Engineer: What catches my eye at this site is an arginine on a target helix, with mostly small and greasy residues around it. The target is an ArsR family transcriptional regulator from an unclassified Chloroflexota, and the binder is an antibody Fv. How should I read the effects we discuss?

Analyst: Every structure here is modelled, and each effect on binding comes from a computed interface score, not from an experiment. Whether any of these designs really binds is unknown.

Engineer: Here are the sequences, with residues numbered sequentially along each chain.
Target: MQVYKAQADLIKALAHPTRLQILEILAVEESCVCHLTAILSQRQPYVSQQLMTLRNAGLVLDRKDGVMVYYRLAAPCIATLITLTRQLVSEAEGSLAFPPVPRSPVSGCPCPKCQGVGCWN
Starting heavy and light chains: VH: EVQLQESGPGLVQPSQSLSITCTVSGFSLSKNDVHWVRQSPGKGLEWLGVILFNGYEFYNAAFISRLSISKDNSKSQVFFKMNSLQTNDTAIYFCVRSNFLKPENVYWGQGTLVTVSA VL: DVLMTQTPLSLPVSLGDQASISCRSSQTLKLLGFLTLLEWYLQKPGQSPKLLIYKVSNRASGVPDRFSGSGSGTDFTLKISRVEAADLGVYYCFQGTFNDLTFGGGTKLEIK

Computed backbone of the complex, before any changes:
């Protein structure tokens, strides 16, 4: 019974379109909130709320670098989980395709990575 | 039979770049992850990064500014490139196969010694 | 980062002895509240590390049952019930639970 509750809690944390998009972006590279808001075209309080839900579920970690807070996936296996769910959807929806996830720099994003504070990939 | 074989330059001068190729056989890179790990007398075993079966890359934060990992699934090759080498980067470099869904299937290459000296 | 501290650094034994190696993490190794990706490796001289134990307590294929892994939270143990000459070498713990993935410092199992 306790293992099914843990499984359900994981699935509940994933069961949201914006949270799935956030996890895909973080699977490509760690990101600050401003980077995520630029990619998602969403308001910062909303994105921050979704990040808090993911962090509370243990799916993402944060680190502070100066005044910036960066988020990353808690472990590589979370990216594996997301990839498998995408593959299932793609096989079932022959005409649907997932949009590509942009890498930094992203046009219009004020974050340090996108404003040219060095490129480390 | 599962095999991973690292091929590197052996000797590198300080400030230069290191390139290592891991050639794999007995498994598919499209279904398995490959990690990079190094071993040195001063720091023991250090995880450097991983490229997942679908191409996602994760890096140790200490190395992310100078390390890139890529692969060619059709050639069964994984590529490791690290810039700005210093003498404390002298180590044996390994590629390591893993699979999250088959966690007992962890296999290490034999390693390649890379010496950084003037 | 999660620091993995192994003790002892060196463990001298006589053949046939029981050996116990400790690995302690700087934080609880529980991804998503239930998943602990903790491994034990043996590296013999001149060889690559070989997997002994995965997910805390599962023996890899071909690993004798005299090896056992246990633990939870921050404290993990590898036990060898009857040390044989083939067991000598350096043992490493490894956590794959949280980025960045990390190894312990190693424990050398050697003859007294």
């Amino acid at each position: 019974m306790q293992v099914y509750k843990a499984q359900a809690d994981l699935i509940k944390a994933l069961a949201h379109p914006t949270r799935l998009q956030i996890l895909e972006i973080l699977a490509v590279e760690e990101s600050c909130v401003c980077h995520l808001t630029a990619i998602l075209s969403q308001r910062q309080p909303y994105v921050s709320q979704q990040l808090m839900t993911l962090r509370n579920a243990g799916l993402v970690l944060d680190r502070k670098d100066g005044v910036m807070v960066y988020y990353r996936l808690a472990a590589p296996c979370i990216a594996t989980l997301i990839t498998l769910t995408r593959q299932l959807v793609s096989e079932a929806e022959g005409s649907l395709a997932f949009p590509p996830v942009p890498r930094s720099p992203v046009s219009g994003c004020p974050c340090p990575k996108c404003q040219g504070v060095g490129c480390w990939n | 039979e599962v095999q991973l074989q690292e091929s590197g330059p052996g000797l590198v001068q300080p400030s230069q770049s290191l390139s290592i190729t891991c050639t794999v056989s007995g498994f598919s890179l499209s279904k398995n992850d490959v990690h990079w790990v190094r071993q040195s007398p001063g720091k023991g075993l250090e995880w450097l990064g991983v490229i997942l079966f679908n191409g996602y890359e994760f890096y140790n934060a200490a190395f992310i500014s100078r390390l890139s990992i890529s692969k060619d699934n059709s050639k069964s090759q994984v590529f490791f490139k690290m810039n700005s080498l210093q003498t404390n980067d002298t180590a044996i470099y390994f590629c390591v196969r893993s699979n999250f869904l088959k966690p007992e299937n962890v296999y290490w290459g034999q390693g390649t010694l890379v010496t950084v000296s003037a | 980062d999660v620091l993995m501290t192994q003790t002892p650094l060196s463990l001298p034994v006589s053949l046939g002895d029981q050996a116990s190696i400790s690995c302690r993490s700087s934080q609880t190794l529980k991804l998503l509240g239930f998943l602990t990706l903790l491994e034990w490796y043996l590296q013999k001289p001149g060889q690559s590390p070989k997997l002994l134990i995965y997910k805390v307590s599962n023996r890899a294929s071909g690993v004798p049952d005299r090896f056992s892994g246990s633990g939870s939270g921050t404290d993990f143990t590898l036990k060898i019930s009857r040390v044989e000459a083939a067991d000598l070498g350096v043992y490493y713990c490894f956590q794959g639970t949280f980025n960045d993935l990390t190894f312990g410092g190693g424990t050398k199992l050697e003859i007294k």

Analyst: That arginine is the target's R86. In the starting model, heavy-chain Y56 hydrogen-bonds to it and packs against the target's A27 and A79. Heavy-chain F53, F58 and F100 cover other greasy parts of the site, while light-chain D100 forms a salt bridge with a second target arginine, R72.

Engineer: Start with light-chain F34W, in CDR-L1. What does the larger aromatic do?

Analyst: The edit is predicted to be tolerated, with binding about level, so the parent sequence stays. F34 rests against the target's A6, and W34 does the same. Either aromatic seems able to cover that small alanine.

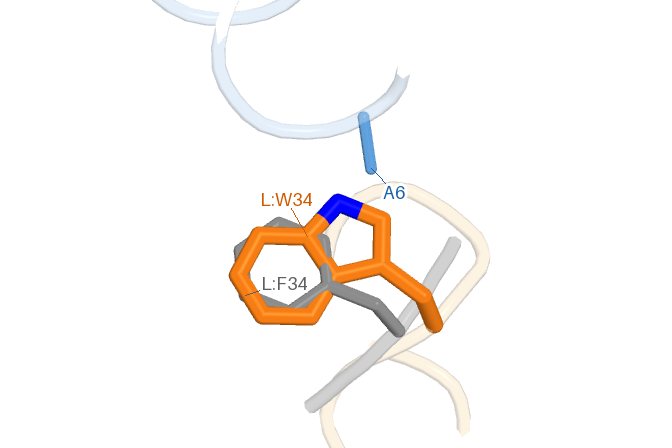
Light-chain F34W beside the target's A6, with the old side chain in gray, the new one in orange and the target in blue. Each close-up shows one of several predicted models, with close polar atoms joined by dashes; a bond that most other predictions lack is treated as absent in the text.

Engineer: Next, two CDR-H2 edits and one in CDR-L3: heavy-chain L52P + heavy-chain Y56R + light-chain F98L.

Analyst: This variant is predicted to weaken binding severely, and the parent sequence is kept. Before the edits, L52 packs on the target's P76, Y56 holds A27, A79 and R86, and F98 only grazes A74. The variant's model is too uncertain to show what replaces those contacts, and the three edits can't be separated.

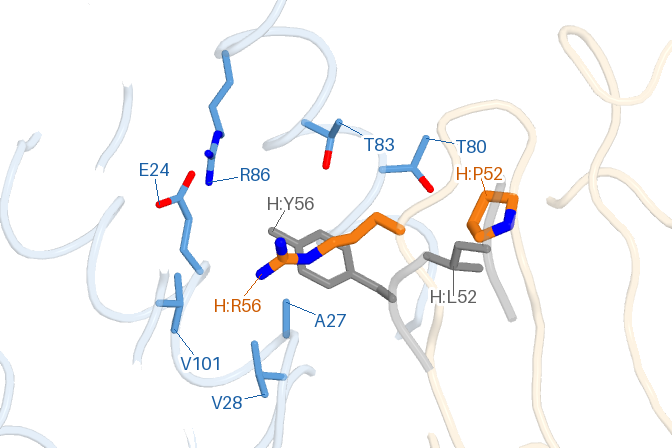
Heavy-chain L52P and Y56R, with target residues including A27, T83 and R86.

Engineer: And heavy-chain F100W in CDR-H3, with light-chain L35S + light-chain T97G?

Analyst: The calculation strongly disfavors it, so the parent sequence is unchanged. F100 packs on the target's C77, whereas L35 and T97 make only marginal contacts, with C77 and with A74 and A75. No reliable pose exists for the variant, so the loss can't be pinned on any one edit.

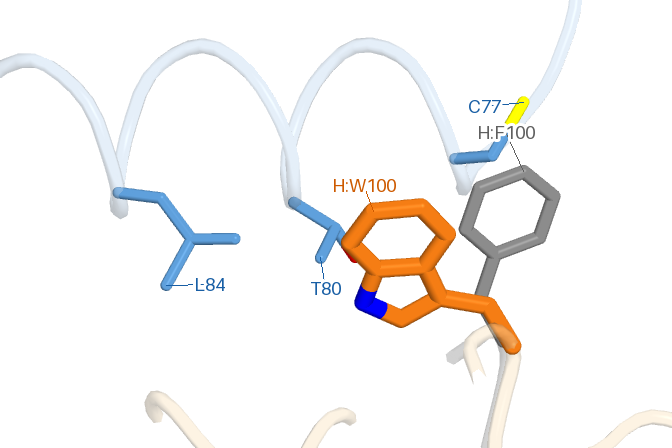
Heavy-chain F100W near the target's C77, T80 and L84.

Engineer: Heavy-chain N54Y on its own, then, in CDR-H2?

Analyst: It is a poorer predicted binder, and the parent sequence remains. N54 packs on the target's T83 and hydrogen-bonds to it. Y54 still packs there and reaches Q87 as well, but the hydrogen bond is gone. The added bulk probably costs more than the extra contact returns.

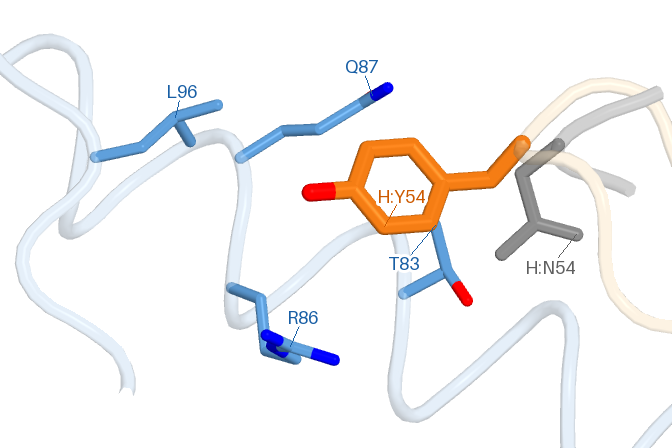
Heavy-chain N54Y, drawn with target residues including T83 and Q87.

Engineer: What about heavy-chain L52N + heavy-chain Y56F + light-chain L101F?

Analyst: Binding is predicted to diminish sharply, and the parent sequence holds. Y56F is the telling edit to look at, since phenylalanine keeps the ring but has no hydroxyl to hydrogen-bond with the target's R86. L52N also puts a polar group where leucine met P76, a residue that light-chain L101 merely brushes. The variant's contacts can't be read with confidence, so the blame stays shared.

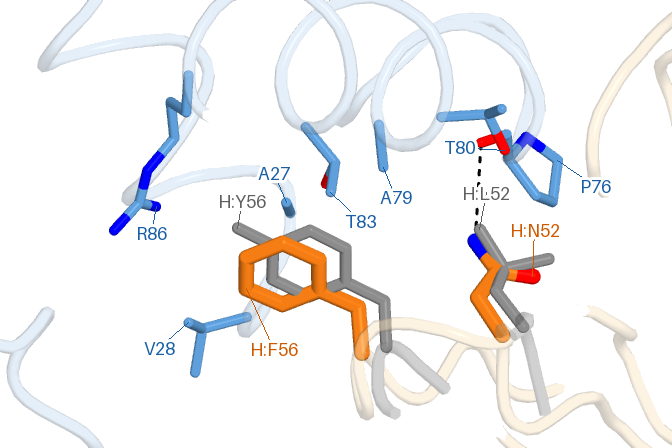
Heavy-chain L52N and Y56F among target residues including A27, P76 and R86.

Engineer: Now heavy-chain L52M + light-chain L32D + light-chain D100W.

Analyst: This one is predicted to be highly damaging, so it is not carried forward. L32, in CDR-L1, packs on the target's L10, G58 and L59, and an aspartate would bring charge to that greasy patch. D100W removes the acid that pairs with R72, and L52M alters the contact with P76. With no dependable pose, their shares remain unknown.

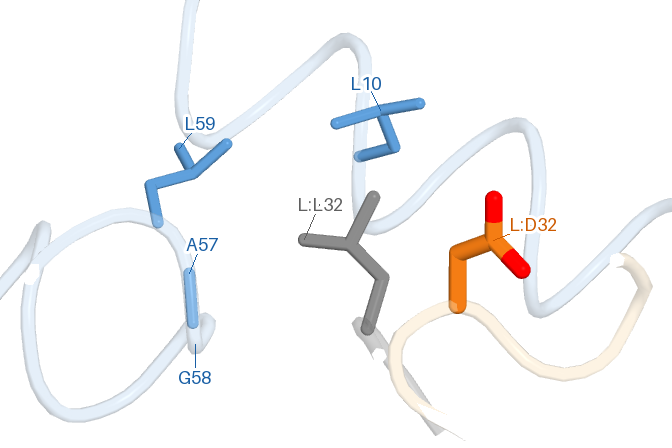
Light-chain L32D, laid onto the earlier design's pose, near the target's L10, A57, G58 and L59.

Engineer: Light-chain L32F + light-chain L37F + light-chain N99T: two edits in CDR-L1 and one in CDR-L3?

Analyst: The trio is predicted to strengthen binding, and it becomes the parent sequence. F32 keeps the target's L10 and L59 and adds I78, while giving up G58. Position 37 has no steady target contact before or after. N99 had hydrogen bonds to R72, L73 and A74, but T99 keeps only its packing on P76, which heavy-chain F100 now touches too. The broader greasy contact may outweigh the lost hydrogen bonds, though the trio doesn't show which edit helps.

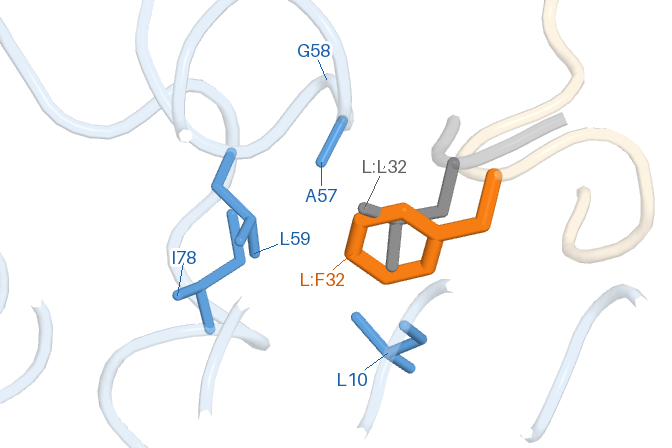
Light-chain L32F with target residues including L10, L59 and I78.

Engineer: Heavy-chain E57T, in CDR-H2?

Analyst: Predicted binding hardly moves, and the parent sequence stays. Both E57 and T57 only skim the target's A27, so losing the charge appears to matter little here.

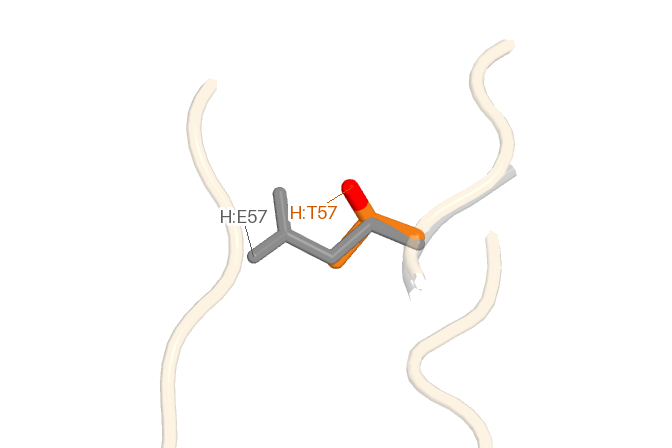
Heavy-chain E57T, with no target residue close enough to be drawn.

Engineer: Try heavy-chain F100L + light-chain F32L + light-chain T99N, where the last two restore starting residues.

Analyst: The calculation disfavors this variant, and the parent sequence is retained. N99 regains its hydrogen bonds to the target's R72, L73 and A74, and light-chain D100 again pairs with R72. Meanwhile L32 loses I78 and regains G58, and L100 trades P76 for T80 while keeping C77. More polar contacts evidently don't guarantee a better score, but the edits are not separated.

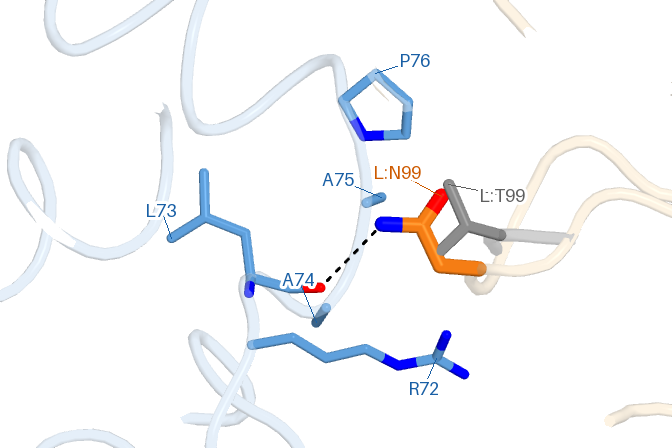
Light-chain T99N and the target residues around it, including R72, A74 and P76.

Engineer: Heavy-chain N54A alone, at the position where tyrosine was tried?

Analyst: It is a better predicted binder and becomes the parent sequence. A54 loses the hydrogen bond to the target's T83 but still packs on it. Nearby, heavy-chain L52 packs on P76, Y56 adds V28 and F100 adds T80. A small, nonpolar side chain probably suits this spot.

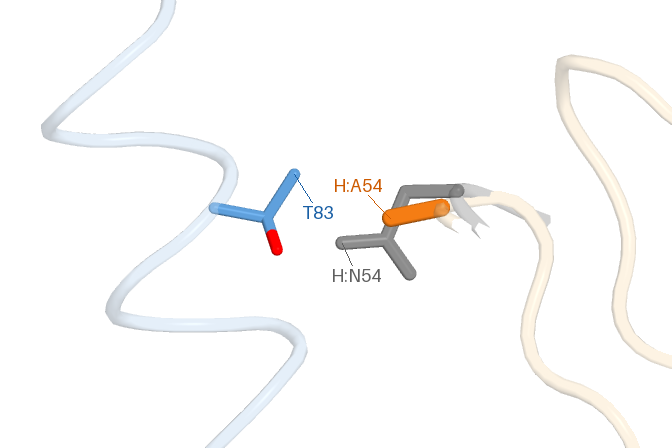
Heavy-chain N54A beside the target's T83.

Engineer: Then heavy-chain F53Q + heavy-chain Y56W + light-chain T97L?

Analyst: Binding is predicted to weaken severely, so the parent sequence is unchanged. F53 packs on the target's T80 and T83, while Q53 only grazes T80. W56 still covers A27, V28 and A79, but its hydrogen bond goes to T83 instead of R86. L97 makes the same slight contacts as T97. Heavy-chain F100 also loses P76, and the edits' separate costs are unresolved.

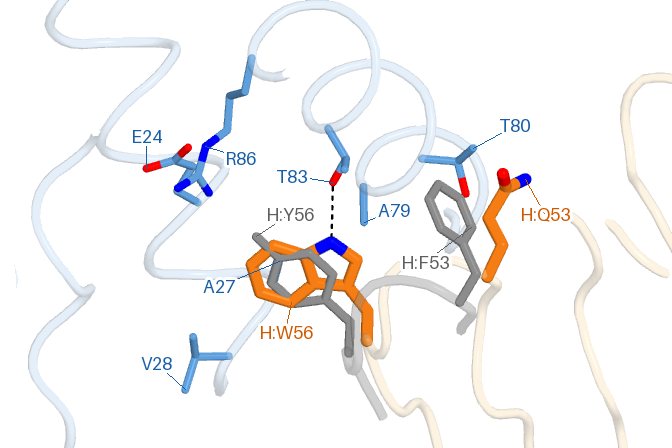
Heavy-chain F53Q and Y56W among target residues including A27, T80, T83 and R86.

Engineer: Heavy-chain F53Y + heavy-chain L101T + light-chain F32Y?

Analyst: Predicted to be very damaging; the parent sequence stands. Y53 keeps the target's T83 but not T80, T101 has only a faint contact with L84 where L101 packed, and Y32 exchanges I78 for G58. Each edit adds a polar hydroxyl, which may suit these greasy contacts poorly, but the loss belongs to the set.

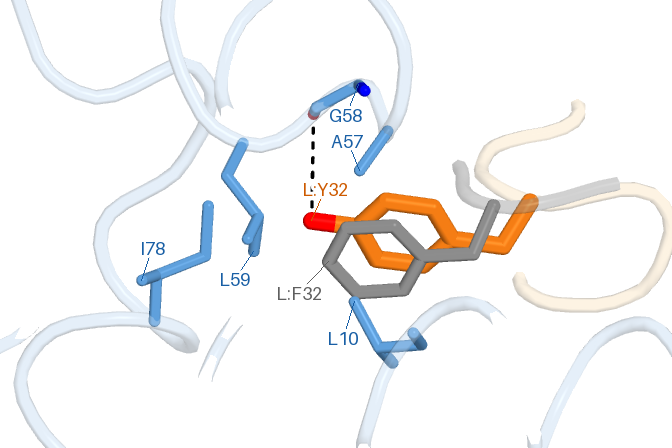
Light-chain F32Y with target residues including L10, L59 and I78.

Engineer: Heavy-chain Y56E + light-chain L35I + light-chain T99G?

Analyst: The calculation heavily disfavors it, and the parent sequence is kept. E56 holds only A79 of the three target residues Y56 packs on, and it hydrogen-bonds to T83, not R86. G99 has no side chain to pack on P76, and its backbone bond moves from R72 to A74. I35 makes no steady contact. No single edit can be charged with the loss.

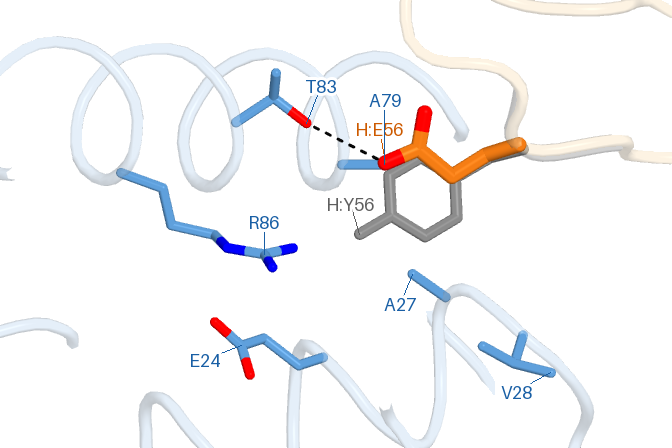
Heavy-chain Y56E with target residues including A27, T83 and R86.

Engineer: Can heavy-chain Y56R alone tell us more?

Analyst: It does: the edit by itself is predicted to weaken binding, so the parent sequence remains. R56 hydrogen-bonds to the backbone of the target's A27 and packs there, but V28, A79 and the bond to R86 are lost. Giving up the aromatic ring and that bond is the likely cost.

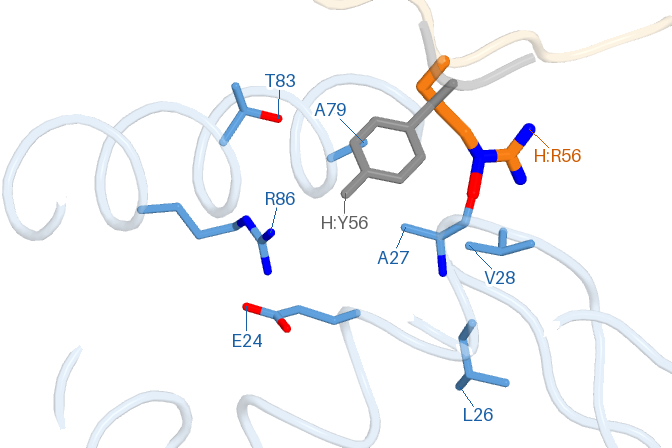
Heavy-chain Y56R with target residues including A27, A79 and R86.

Engineer: Heavy-chain A54L + heavy-chain L101I + light-chain F34A?

Analyst: This is a much poorer predicted binder, and the parent sequence holds. L54 adds the target's Q87 to T83, yet heavy-chain F53 loses T83. I101 barely reaches L84, and A34 no longer covers A6. Shrinking the aromatic at 34 may contribute, but the three effects are mixed.

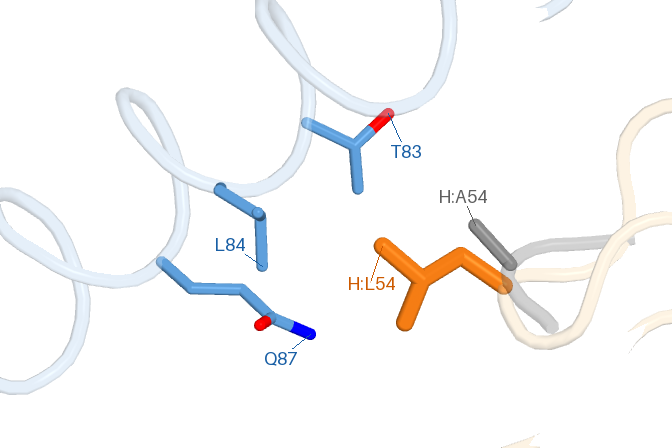
Heavy-chain A54L near the target's T83, L84 and Q87.

Engineer: Light-chain F37Y?

Analyst: No real change in binding is predicted, and the parent sequence stays. F37 now packs on the target's C77, and Y37 does the same, so the added hydroxyl looks harmless. Light-chain F98 gains A74 while heavy-chain F100 loses T80.

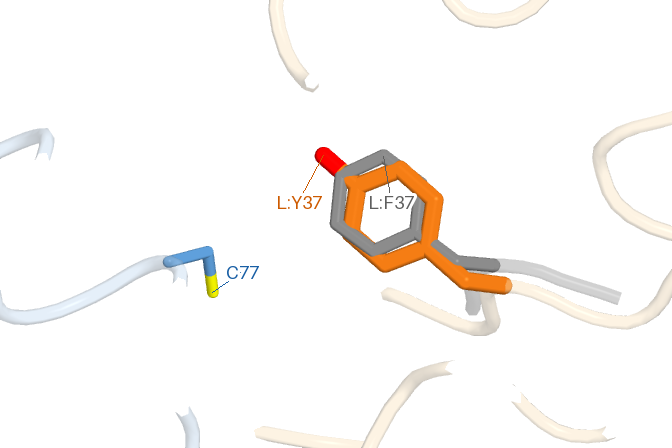
Light-chain F37Y beside the target's C77.

Engineer: And light-chain F32L, by itself?

Analyst: It is predicted to diminish binding, so F32 stays in the parent sequence. L32 gives up the target's I78 for G58, and light-chain F37 loses C77, although light-chain L31 gains A75. The smaller, non-aromatic side chain probably fills this patch less well.

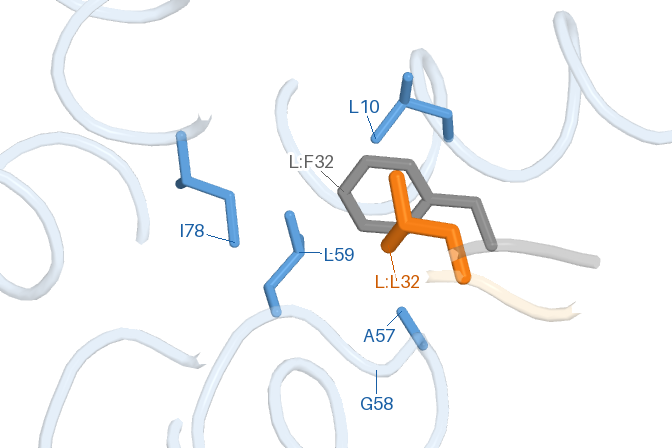
Light-chain F32L with target residues including L10, L59 and I78.

Engineer: Which sequence is best overall?

Analyst: The one carrying heavy-chain N54A and light-chain L32F + L37F + N99T. It is predicted to bind far more strongly than the start, with moderate confidence in the modelled interface.
Best heavy and light chains: VH: EVQLQESGPGLVQPSQSLSITCTVSGFSLSKNDVHWVRQSPGKGLEWLGVILFAGYEFYNAAFISRLSISKDNSKSQVFFKMNSLQTNDTAIYFCVRSNFLKPENVYWGQGTLVTVSA VL: DVLMTQTPLSLPVSLGDQASISCRSSQTLKLFGFLTFLEWYLQKPGQSPKLLIYKVSNRASGVPDRFSGSGSGTDFTLKISRVEAADLGVYYCFQGTFTDLTFGGGTKLEIK

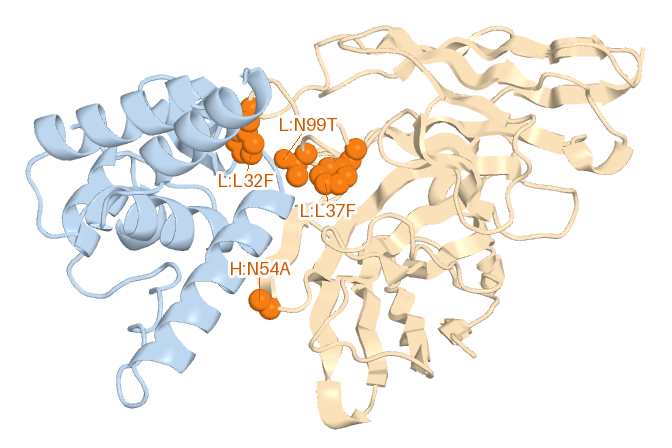
The whole final complex, with the target in pale blue, the binder in pale orange and the side chains that differ from the start as orange spheres.

Engineer: So what does this target want from a binder?

Analyst: The predictions favor a greasy, largely aromatic surface with a few well-placed polar contacts. Heavy-chain 56 should stay tyrosine, which packs on the target's A27, V28 and A79 and bonds to R86. Arginine is worse there even alone, and phenylalanine, tryptophan and glutamate appear only in losing combinations. Heavy-chain 54 wants something small: alanine beats asparagine, tyrosine does worse than asparagine, and leucine fails in company.

On the light chain, position 32 favors phenylalanine against L10, L59 and I78. Leucine is worse when tested alone, while tyrosine and aspartate sit in losing sets. Position 34 accepts phenylalanine or tryptophan over A6, and position 37 accepts phenylalanine or tyrosine beside C77.

Other advice is less certain. Keeping heavy-chain L52, F53, F100 and L101 is prudent, because every replacement tried falls in a losing combination, but none was tested alone. Heavy-chain F58 packs on L73, P76 and A79 and was never varied. Threonine at light-chain 99 belongs to the best design, though its own contribution is unproven. Heavy-chain 57 seems to matter little.

What to avoid, then, is bulk at heavy-chain 54, loss of the tyrosine at heavy-chain 56, and a smaller side chain at light-chain 32. Nor should hydrogen bonds be counted as gains in themselves: heavy-chain N54A gives one up and is still predicted to be advantageous.